Engineer: The target is a mycobacterial serine/threonine protein kinase, possibly a single domain of it: MVDCDQNTNQGGPSRAVYGLFANADLLKKAFDDDVAAVQLLNCPGAGPSPDGWHHDSTPTVTAGSIACGTYKNHPNVIWTNDAKLLLCDAYGDPPALEDLHTWWTNYGG

The starting binder is a nanobody: QVQLQESGGGLVQPGGSLRLSCAASGSLSSLFSVGWYRQPPGKQREWVATITLFGRESYADSVKGRFAISRDNAKNTVYLQMNDLKPEDTAVYYCNAYSASSESWGQGTQVTVSS

Co-folded model of the target and the binder:
């Protein structure tokens, strides 16, 4: 079951894809491979990406990794949910990176 | 587990070109990523290039502009076109692929760039 394939009128991605992996090593390799094609930028309101992300309810427990940037000049947010072994890749324009990241904070993470 | 077989290595002069092939025993469409790595003499294996199921290509800085990765799903084969070869490109080249559940490596093909 995947919950990263969302499009909406509130800054949702133009395209989103996902992968479910058997273990953390494959998940990390897939995240790293996917991110390697991205021209990285800071996620809005944050430092350099990739970085860890946390659920609000467990702010000291890393829930996964997130990377923000552009791919072929389109905004791109890539993240993992480590507990679900899930990789998600959301692609924008529309929306711009700030709106795509806001969507992620409301619906992705 | 998919099996991988590299081919296309050989001896070439600096400035020359080679095309490596990585043939997969199963459908490429079941693989999230196929990559090329190389191990220069006496050094650790290093990443060269990757092509994902979605067609994203990425390259190590040392090969950008000279190497091109591509895939042919009908032939279940991934290619590495290597142009403007330099002595520092001398290495055993390995392909690597993985699905959601397993990862495989080929046995390697030797590329030697020497005048």
């Amino acid at each position: 079951m995947v919950d990263c394939d969302q499009n909406t009128n509130q800054g949702g991605p133009s395209r989103a894809v996902y992968g479910l992996f058997a273990n953390a090593d494959l998940l990390k390799k897939a995240f790293d491979d996917d991110v390697a094609a991205v021209q990285l930028l800071n996620c809005p309101g944050a430092g350099p990406s990739p970085d860890g992300w946390h659920h609000d309810s467990t702010p000291t427990v890393t829930a996964g990794s997130i990377a923000c940037g552009t791919y072929k000049n389109h905004p791109n947010v890539i993240w993992t949910n480590d507990a679900k072994l899930l990789l998600c890749d959301a692609y924008g324009d529309p929306p711009a990176l700030e709106d795509l990241h806001t969507w992620w904070t409301n619906y992705g993470g | 587990q998919v099996q991988l077989q590299e081919s296309g290595g050989g001896l070439v002069q600096p400035g020359g070109s080679l095309r490596l092939s990585c043939a997969a025993s199963g459908s490429l469409s079941s693989l999230f990523s196929v990559g090329w790595y190389r191990q220069p003499p006496g050094k650790q294996r290093e990443w060269v290039a990757t092509i994902t199921l979605f067609g994203r290509e990425s390259y190590a800085d040392s090969v950008k502009g000279r190497f091109a990765i591509s895939r042919d799903n009908a032939k279940n084969t991934v290619y590495l076109q290597m142009n403007d070869l330099k002595p520092e490109d001398t290495a055993v080249y390995y392909c690597n692929a993985y699905s959601a559940s397993s990862e495989s490596w080929g046995q390697g093909t030797q590329v030697t760039v020497s005048s």

Where do they meet?

Analyst: At a site combining helical target residues, including K29, D33, D34, A36 and A37, with strand residues such as V17, G19, F21, Y71 and D89. The binder reaches it with all three CDR loops, and numbering is sequential along each chain. Every structure and outcome here is computed, with no affinity measured.

Engineer: The first trial pairs F32K with S99L. The binder's F32, in CDR1, rests against target G19 and F21, while S99, in CDR3, grazes F21 and L26.

Analyst: The modelled interface deteriorates, and the binder can't be placed reliably. Putting a charge against a nonpolar patch may be costly, but the two swaps aren't separated.

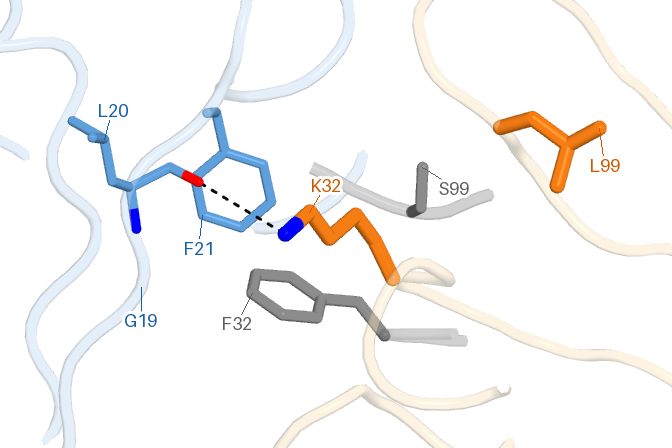
F32K and S99L near target G19, L20 and F21, with old side chains gray, new ones orange and target residues blue. Here and below, any dashes link polar atoms that lie close in one sampled model; only those that persist from model to model count as bonds in the text.

Engineer: What about G55L in CDR2? The glycine only brushes target Y71.

Analyst: The modelled interaction holds steady. Leucine also just brushes Y71, so the extra bulk apparently finds nothing to fill.

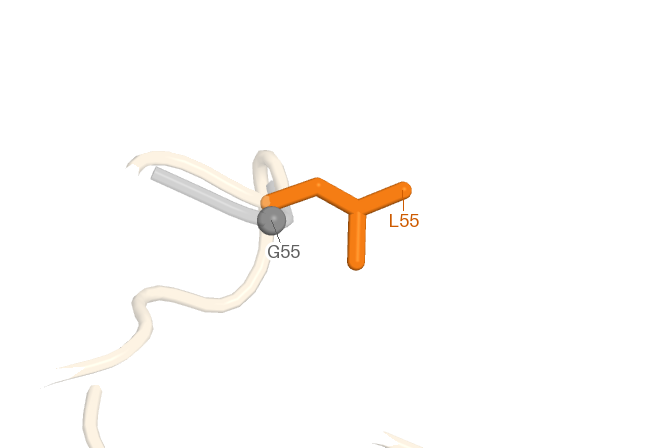
G55L, with no target residue close enough to be drawn.

Engineer: Next come S33A and S99V. The binder's S33 hydrogen-bonds to target D33, and S99 lies at the edge of F21 and L26.

Analyst: The modelled interface is essentially unchanged. Alanine gives up the hydrogen bond and valine merely skims L26, which suggests that bond is dispensable here.

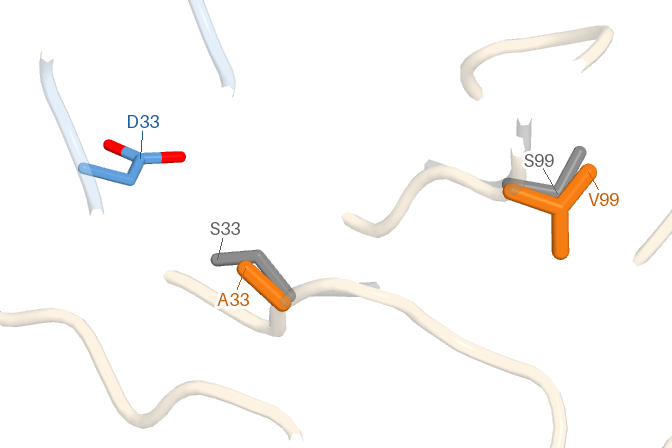
S33A and S99V with target D33.

Engineer: And R56I with Y98D? In CDR2, R56 forms salt bridges to target D34 and D89, hydrogen-bonds to N76 and the D34 backbone, and leans on A37 and Y71. In CDR3, Y98 lies along L26, K29, A30 and D33, hydrogen-bonding to D33 and the A30 backbone.

Analyst: The modelled interaction gets weaker, with no dependable binding arrangement. Removing a positive charge and adding a negative one probably suits this acidic surface poorly, though either swap could be responsible.

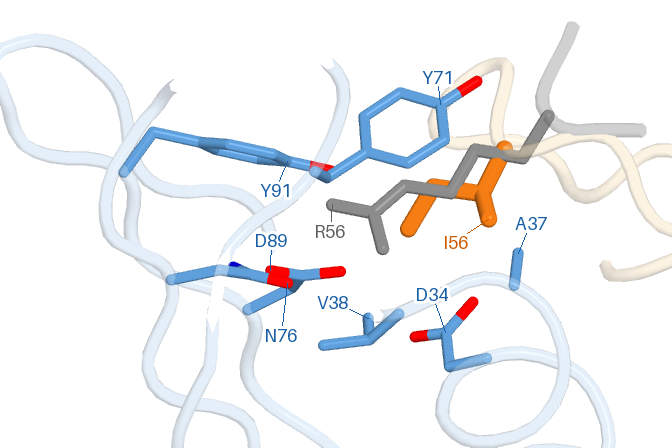
R56I among target residues including D34, Y71, N76 and D89.

Engineer: What does S102R do? That CDR3 serine has only glancing contact with target L26.

Analyst: It leaves the modelled interface much as it is. Arginine stays just as peripheral and gains no acidic partner.

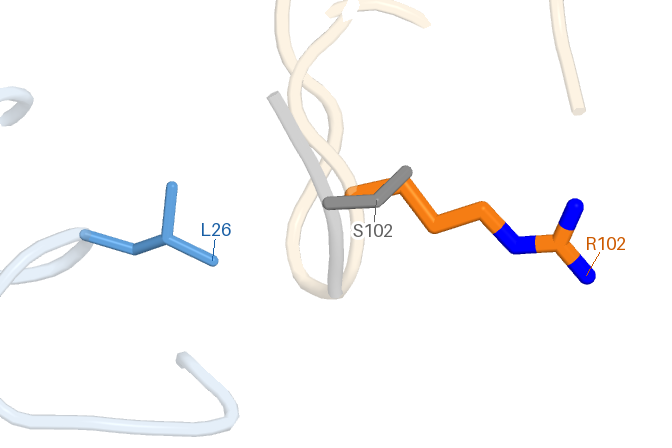
S102R beside target L26.

Engineer: Then T50K, where a CDR2 threonine sits against target D33?

Analyst: There is no real change in the modelled interaction. Lysine keeps the contact and adds a salt bridge to D33. The cost of stripping water from both charges may offset the attraction.

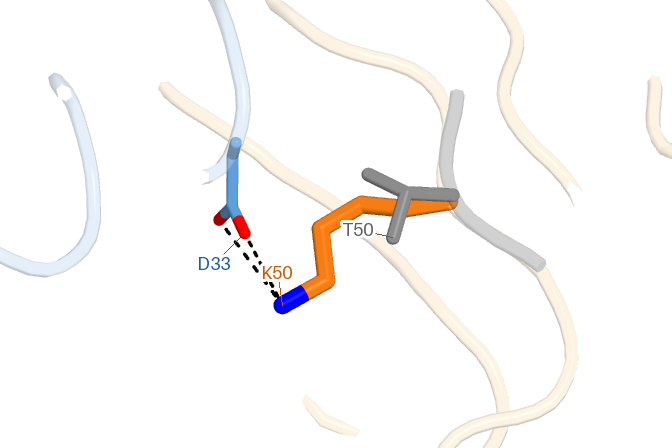
T50K beside target D33.

Engineer: Take A100G with S102G in CDR3. A100 makes a backbone-to-backbone hydrogen bond with target A22, and S102 skims L26.

Analyst: The modelled interface stays level. Glycine keeps both contacts, so these small side chains seem to contribute little. The parent sequence is still the starting one.

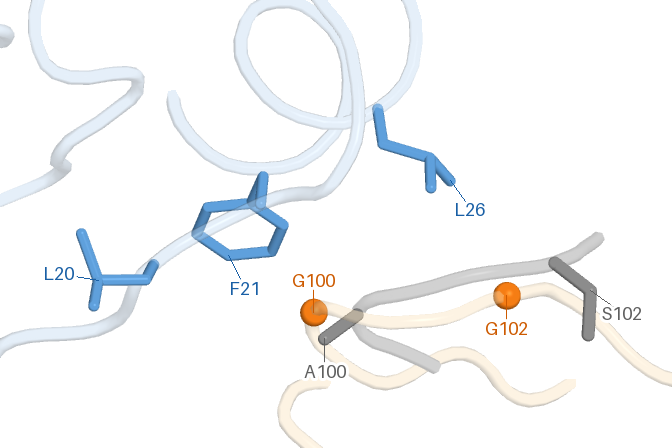
A100G and S102G near target L20, F21 and L26.

Engineer: What about A100L, replacing that same alanine bonded to the A22 backbone?

Analyst: The modelled interface improves, and A100L enters the parent sequence. Leucine keeps the backbone bond and reaches target G19 and F21, where the binder's L53 also gains contact and F32 loses its hold on F21. Glycine in the target leaves room beside the F21 ring, and covering that nonpolar patch probably explains the gain.

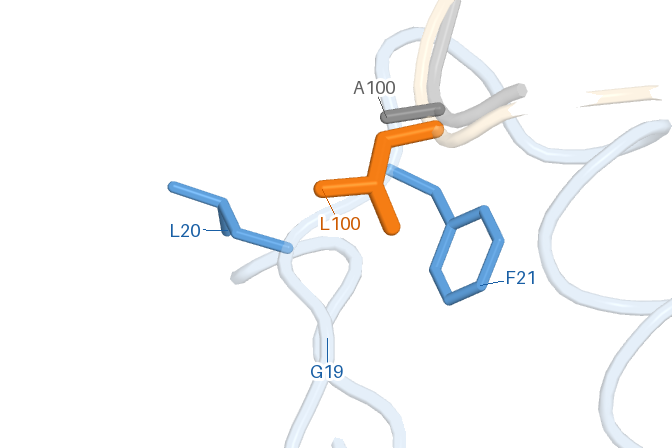
A100L near target G19, L20 and F21.

Engineer: Now F54W and E57T, both in CDR2. F54 touches target V17, Y18, D34, L87 and D89, while E57 grazes A37 and Y71.

Analyst: The modelled interaction is about as strong as before, so neither is kept. Tryptophan covers similar ground, trading Y18 for M1, and threonine remains marginal. The binder's F32 gains F21, A30 and L87 as L53 leaves F21, which looks like an even exchange.

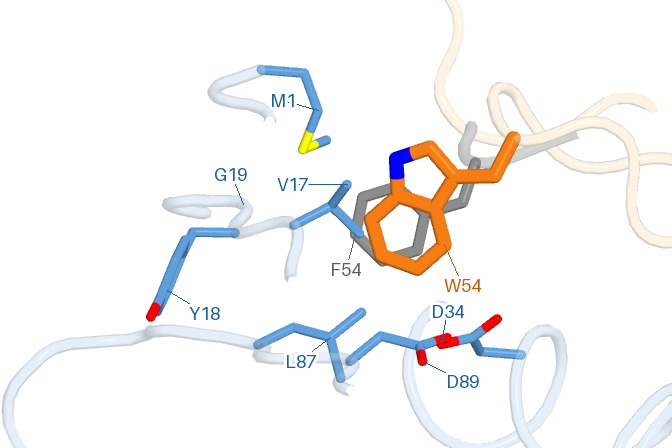
F54W near target residues including M1, V17, D34, L87 and D89.

Engineer: Suppose F54W comes with Y98R instead. F54 has those same neighbours, and Y98 lies against target L26, K29 and A30 and hydrogen-bonds to D33.

Analyst: The modelled interaction gets stronger, and both swaps join the parent sequence. W54 rests on V17 and D34. R98 forms a salt bridge with D33 and lies against K29 despite their like charges, while the binder's F32 gains F21, A30 and D34. The new charge pair may help, but Y98R never appears alone, so the credit stays shared.

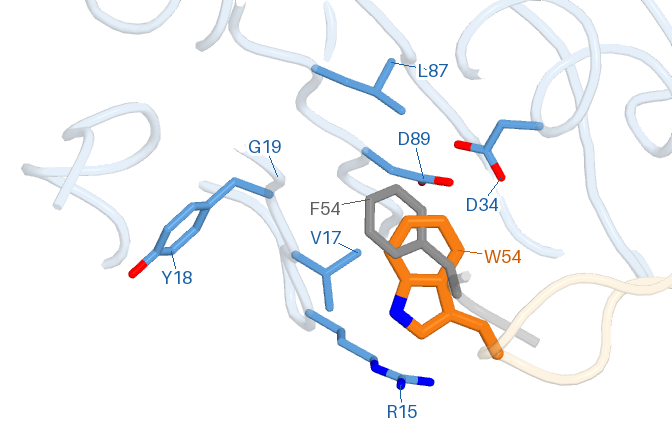
F54W near target residues including R15, V17, D34 and D89.

Engineer: How does S58T fare? This CDR2 serine sits against target A36 and A37.

Analyst: The modelled interface deteriorates. Threonine touches the same alanines, but the binder's framework W47 loses A36, and its F32 and S33 lose contacts with D34 and D33. Despite gains at W54 and R56, the added methyl may be nudging the binder off a closely fitted helix.

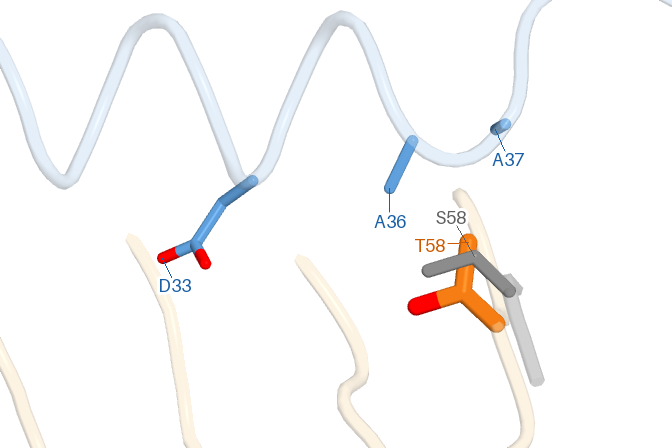
S58T beside target D33, A36 and A37.

Engineer: Next, T52L and R56K in CDR2. T52 hardly reaches target D33. R56 pairs with D34 and D89, contacts A37 and Y71, and hydrogen-bonds to N76.

Analyst: Here the modelled interface improves, and the parent sequence takes both. L52 settles against D33 and D34, while K56 keeps arginine's partners and adds a hydrogen bond to the D34 backbone. The binder's W54 also reaches D89. Leucine may fill a gap while lysine preserves the charge pairing, but their contributions aren't separated.

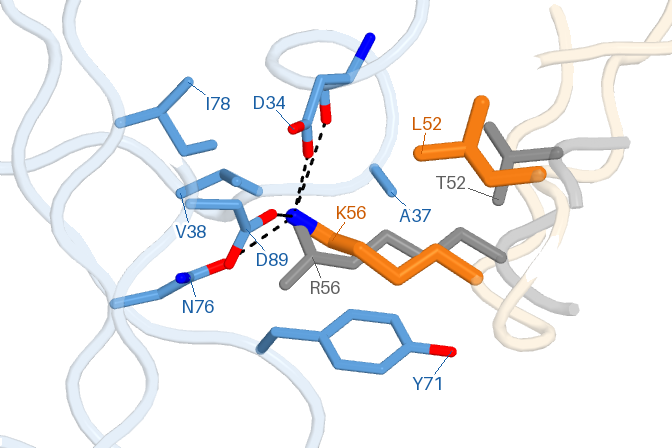
R56K and T52L near target residues including D34, A37, Y71, N76 and D89.

Engineer: What happens with L52T and W54L? L52 lies against target D33 and D34, and W54 spans R15, V17, D34 and D89.

Analyst: The modelled interaction gets weaker. Threonine only grazes the aspartates, and L54 retains just V17 and D89. Reduced coverage at both positions is a plausible cause.

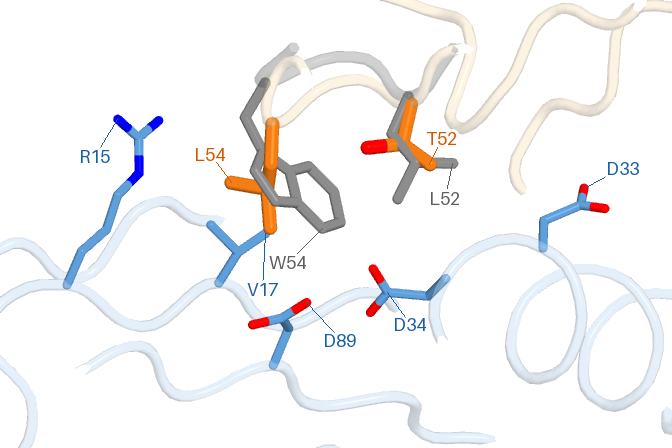
W54L and L52T near target R15, V17, D33, D34 and D89.

Engineer: And L53V with E57T? In this parent sequence L53 has no consistent target contact, and E57 brushes A37 and Y71.

Analyst: The modelled interface neither gains nor loses appreciably. V53 skims target M1, and T57 hydrogen-bonds through its backbone to Y71. Both positions seem peripheral.

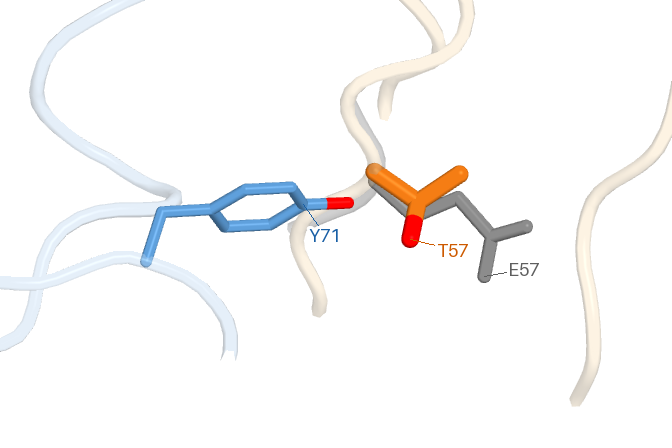
E57T beside target Y71.

Engineer: What about E57T alone, starting from the same light contact with A37 and Y71?

Analyst: The modelled interaction stays about the same. The backbone bond to Y71 appears again, evidently adding little.

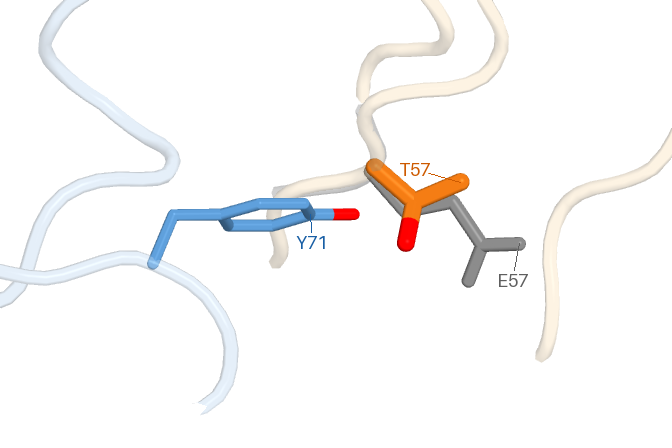
E57T with target Y71.

Engineer: Then L53V with G55N? L53 has no steady partner, and G55 grazes target Y71.

Analyst: Little moves in the modelled interface. Valine finds no partner either, and asparagine only grazes Y71, so these side chains probably face mostly solvent.

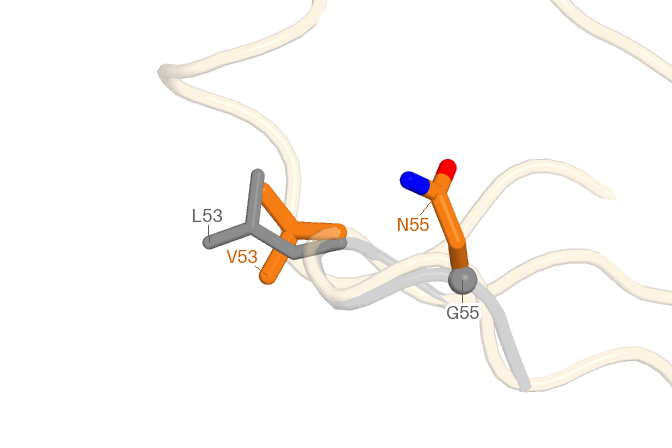
G55N and L53V, with no target residue near enough to be drawn.

Engineer: Consider W54M with K56N. W54 covers target R15, V17, D34 and D89. K56 has its salt bridges to D34 and D89, hydrogen bonds to N76 and the D34 backbone, and contacts with A37 and Y71.

Analyst: The modelled interaction is roughly unchanged, and the parent sequence stands. M54 keeps only V17, while N56 touches Y71 and hydrogen-bonds to Y91. The binder's F32 regains D34. The contacts don't explain why losing so much costs so little, but those salt bridges appear replaceable in this combination.

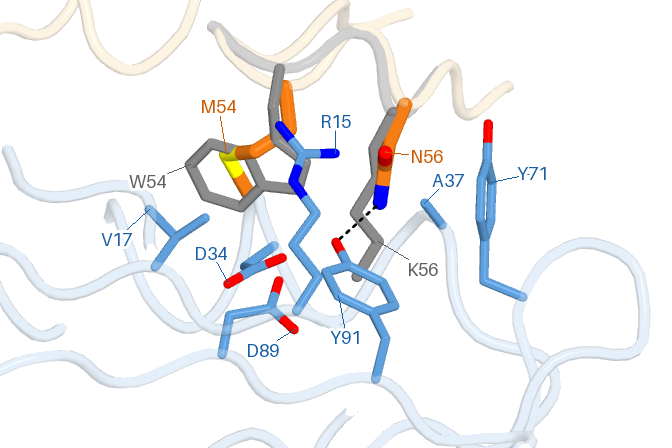
K56N and W54M near target residues including V17, D34, Y71, D89 and Y91.

Engineer: What of L52I with S58Y? L52 rests on target D33 and D34, and S58 on A36 and A37.

Analyst: The modelled interface deteriorates sharply. Isoleucine keeps leucine's partners, and tyrosine adds hydrogen bonds to D33. The binder's W54 gains contacts too, but W47 loses A36, T50 loses D33 and L100 loses G19. A large ring at 58 may displace the binder, consistent with S58T, although L52I could contribute.

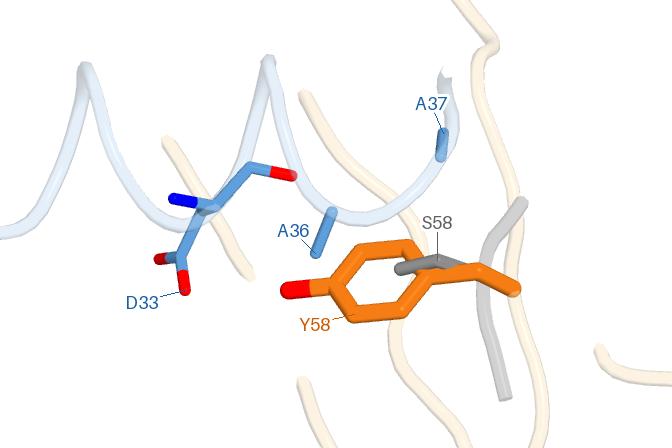
S58Y beside target D33, A36 and A37.

Engineer: And W54L with L100G? W54 spans target R15, V17, D34 and D89. L100 covers G19, L20 and F21 and bonds to the A22 backbone.

Analyst: The modelled interaction gets weaker. L54 keeps V17 and D89, and glycine keeps only the backbone bond. Uncovering the F21 patch probably matters, given the A100L result, but W54L may share the blame.

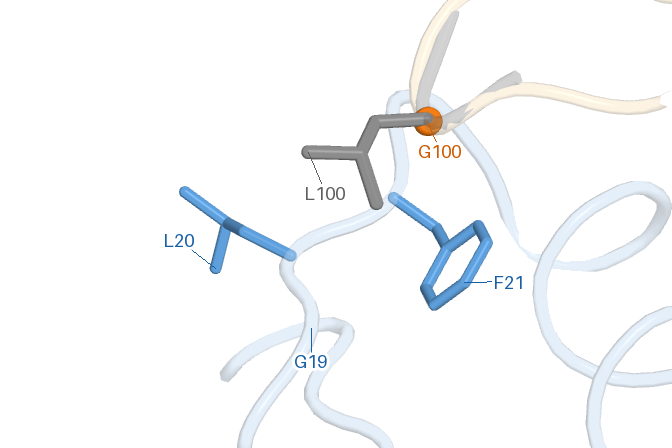
L100G near target G19, L20 and F21.

Engineer: Which design comes out best overall?

Analyst: The one carrying T52L, F54W, R56K, Y98R and A100L: QVQLQESGGGLVQPGGSLRLSCAASGSLSSLFSVGWYRQPPGKQREWVATILLWGKESYADSVKGRFAISRDNAKNTVYLQMNDLKPEDTAVYYCNARSLSSESWGQGTQVTVSS

Its modelled interface is greatly improved over the start, though the prediction is only moderately confident.

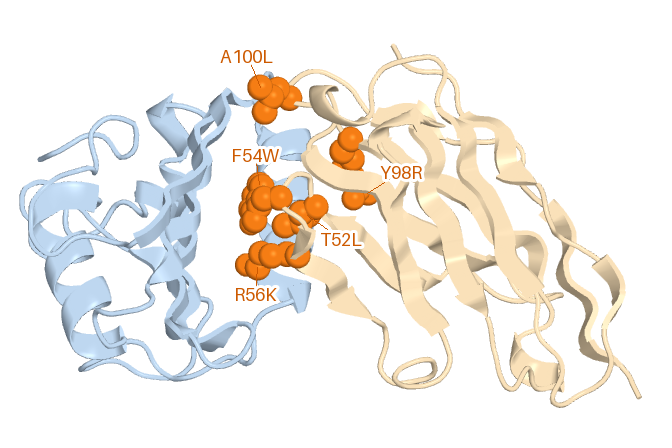
The whole final complex, with the target pale blue, the binder pale orange and side chains that differ from the start as orange spheres.

Engineer: So what does this target want from a binder?

Analyst: The predictions favor nonpolar coverage of the patch around target F21, with leucine at binder position 100, the only gain traced to a single swap, and phenylalanine retained at 32. Around the acidic D33, D34 and D89, they favor arginine at 98 and lysine at 56, with leucine at 52 and tryptophan at 54 covering the neighbouring surface. Those preferences come from paired swaps, and methionine at 54 with asparagine at 56 does about as well.

They also favor a small serine at 58, against target A36 and A37. Avoid enlarging it, shrinking 54 together with 52 or 100, or introducing the pairs F32K with S99L and R56I with Y98D. The swaps tried at 53, 55, 57 and 102 make little difference, and an extra salt bridge or hydrogen bond doesn't by itself promise stronger predicted binding.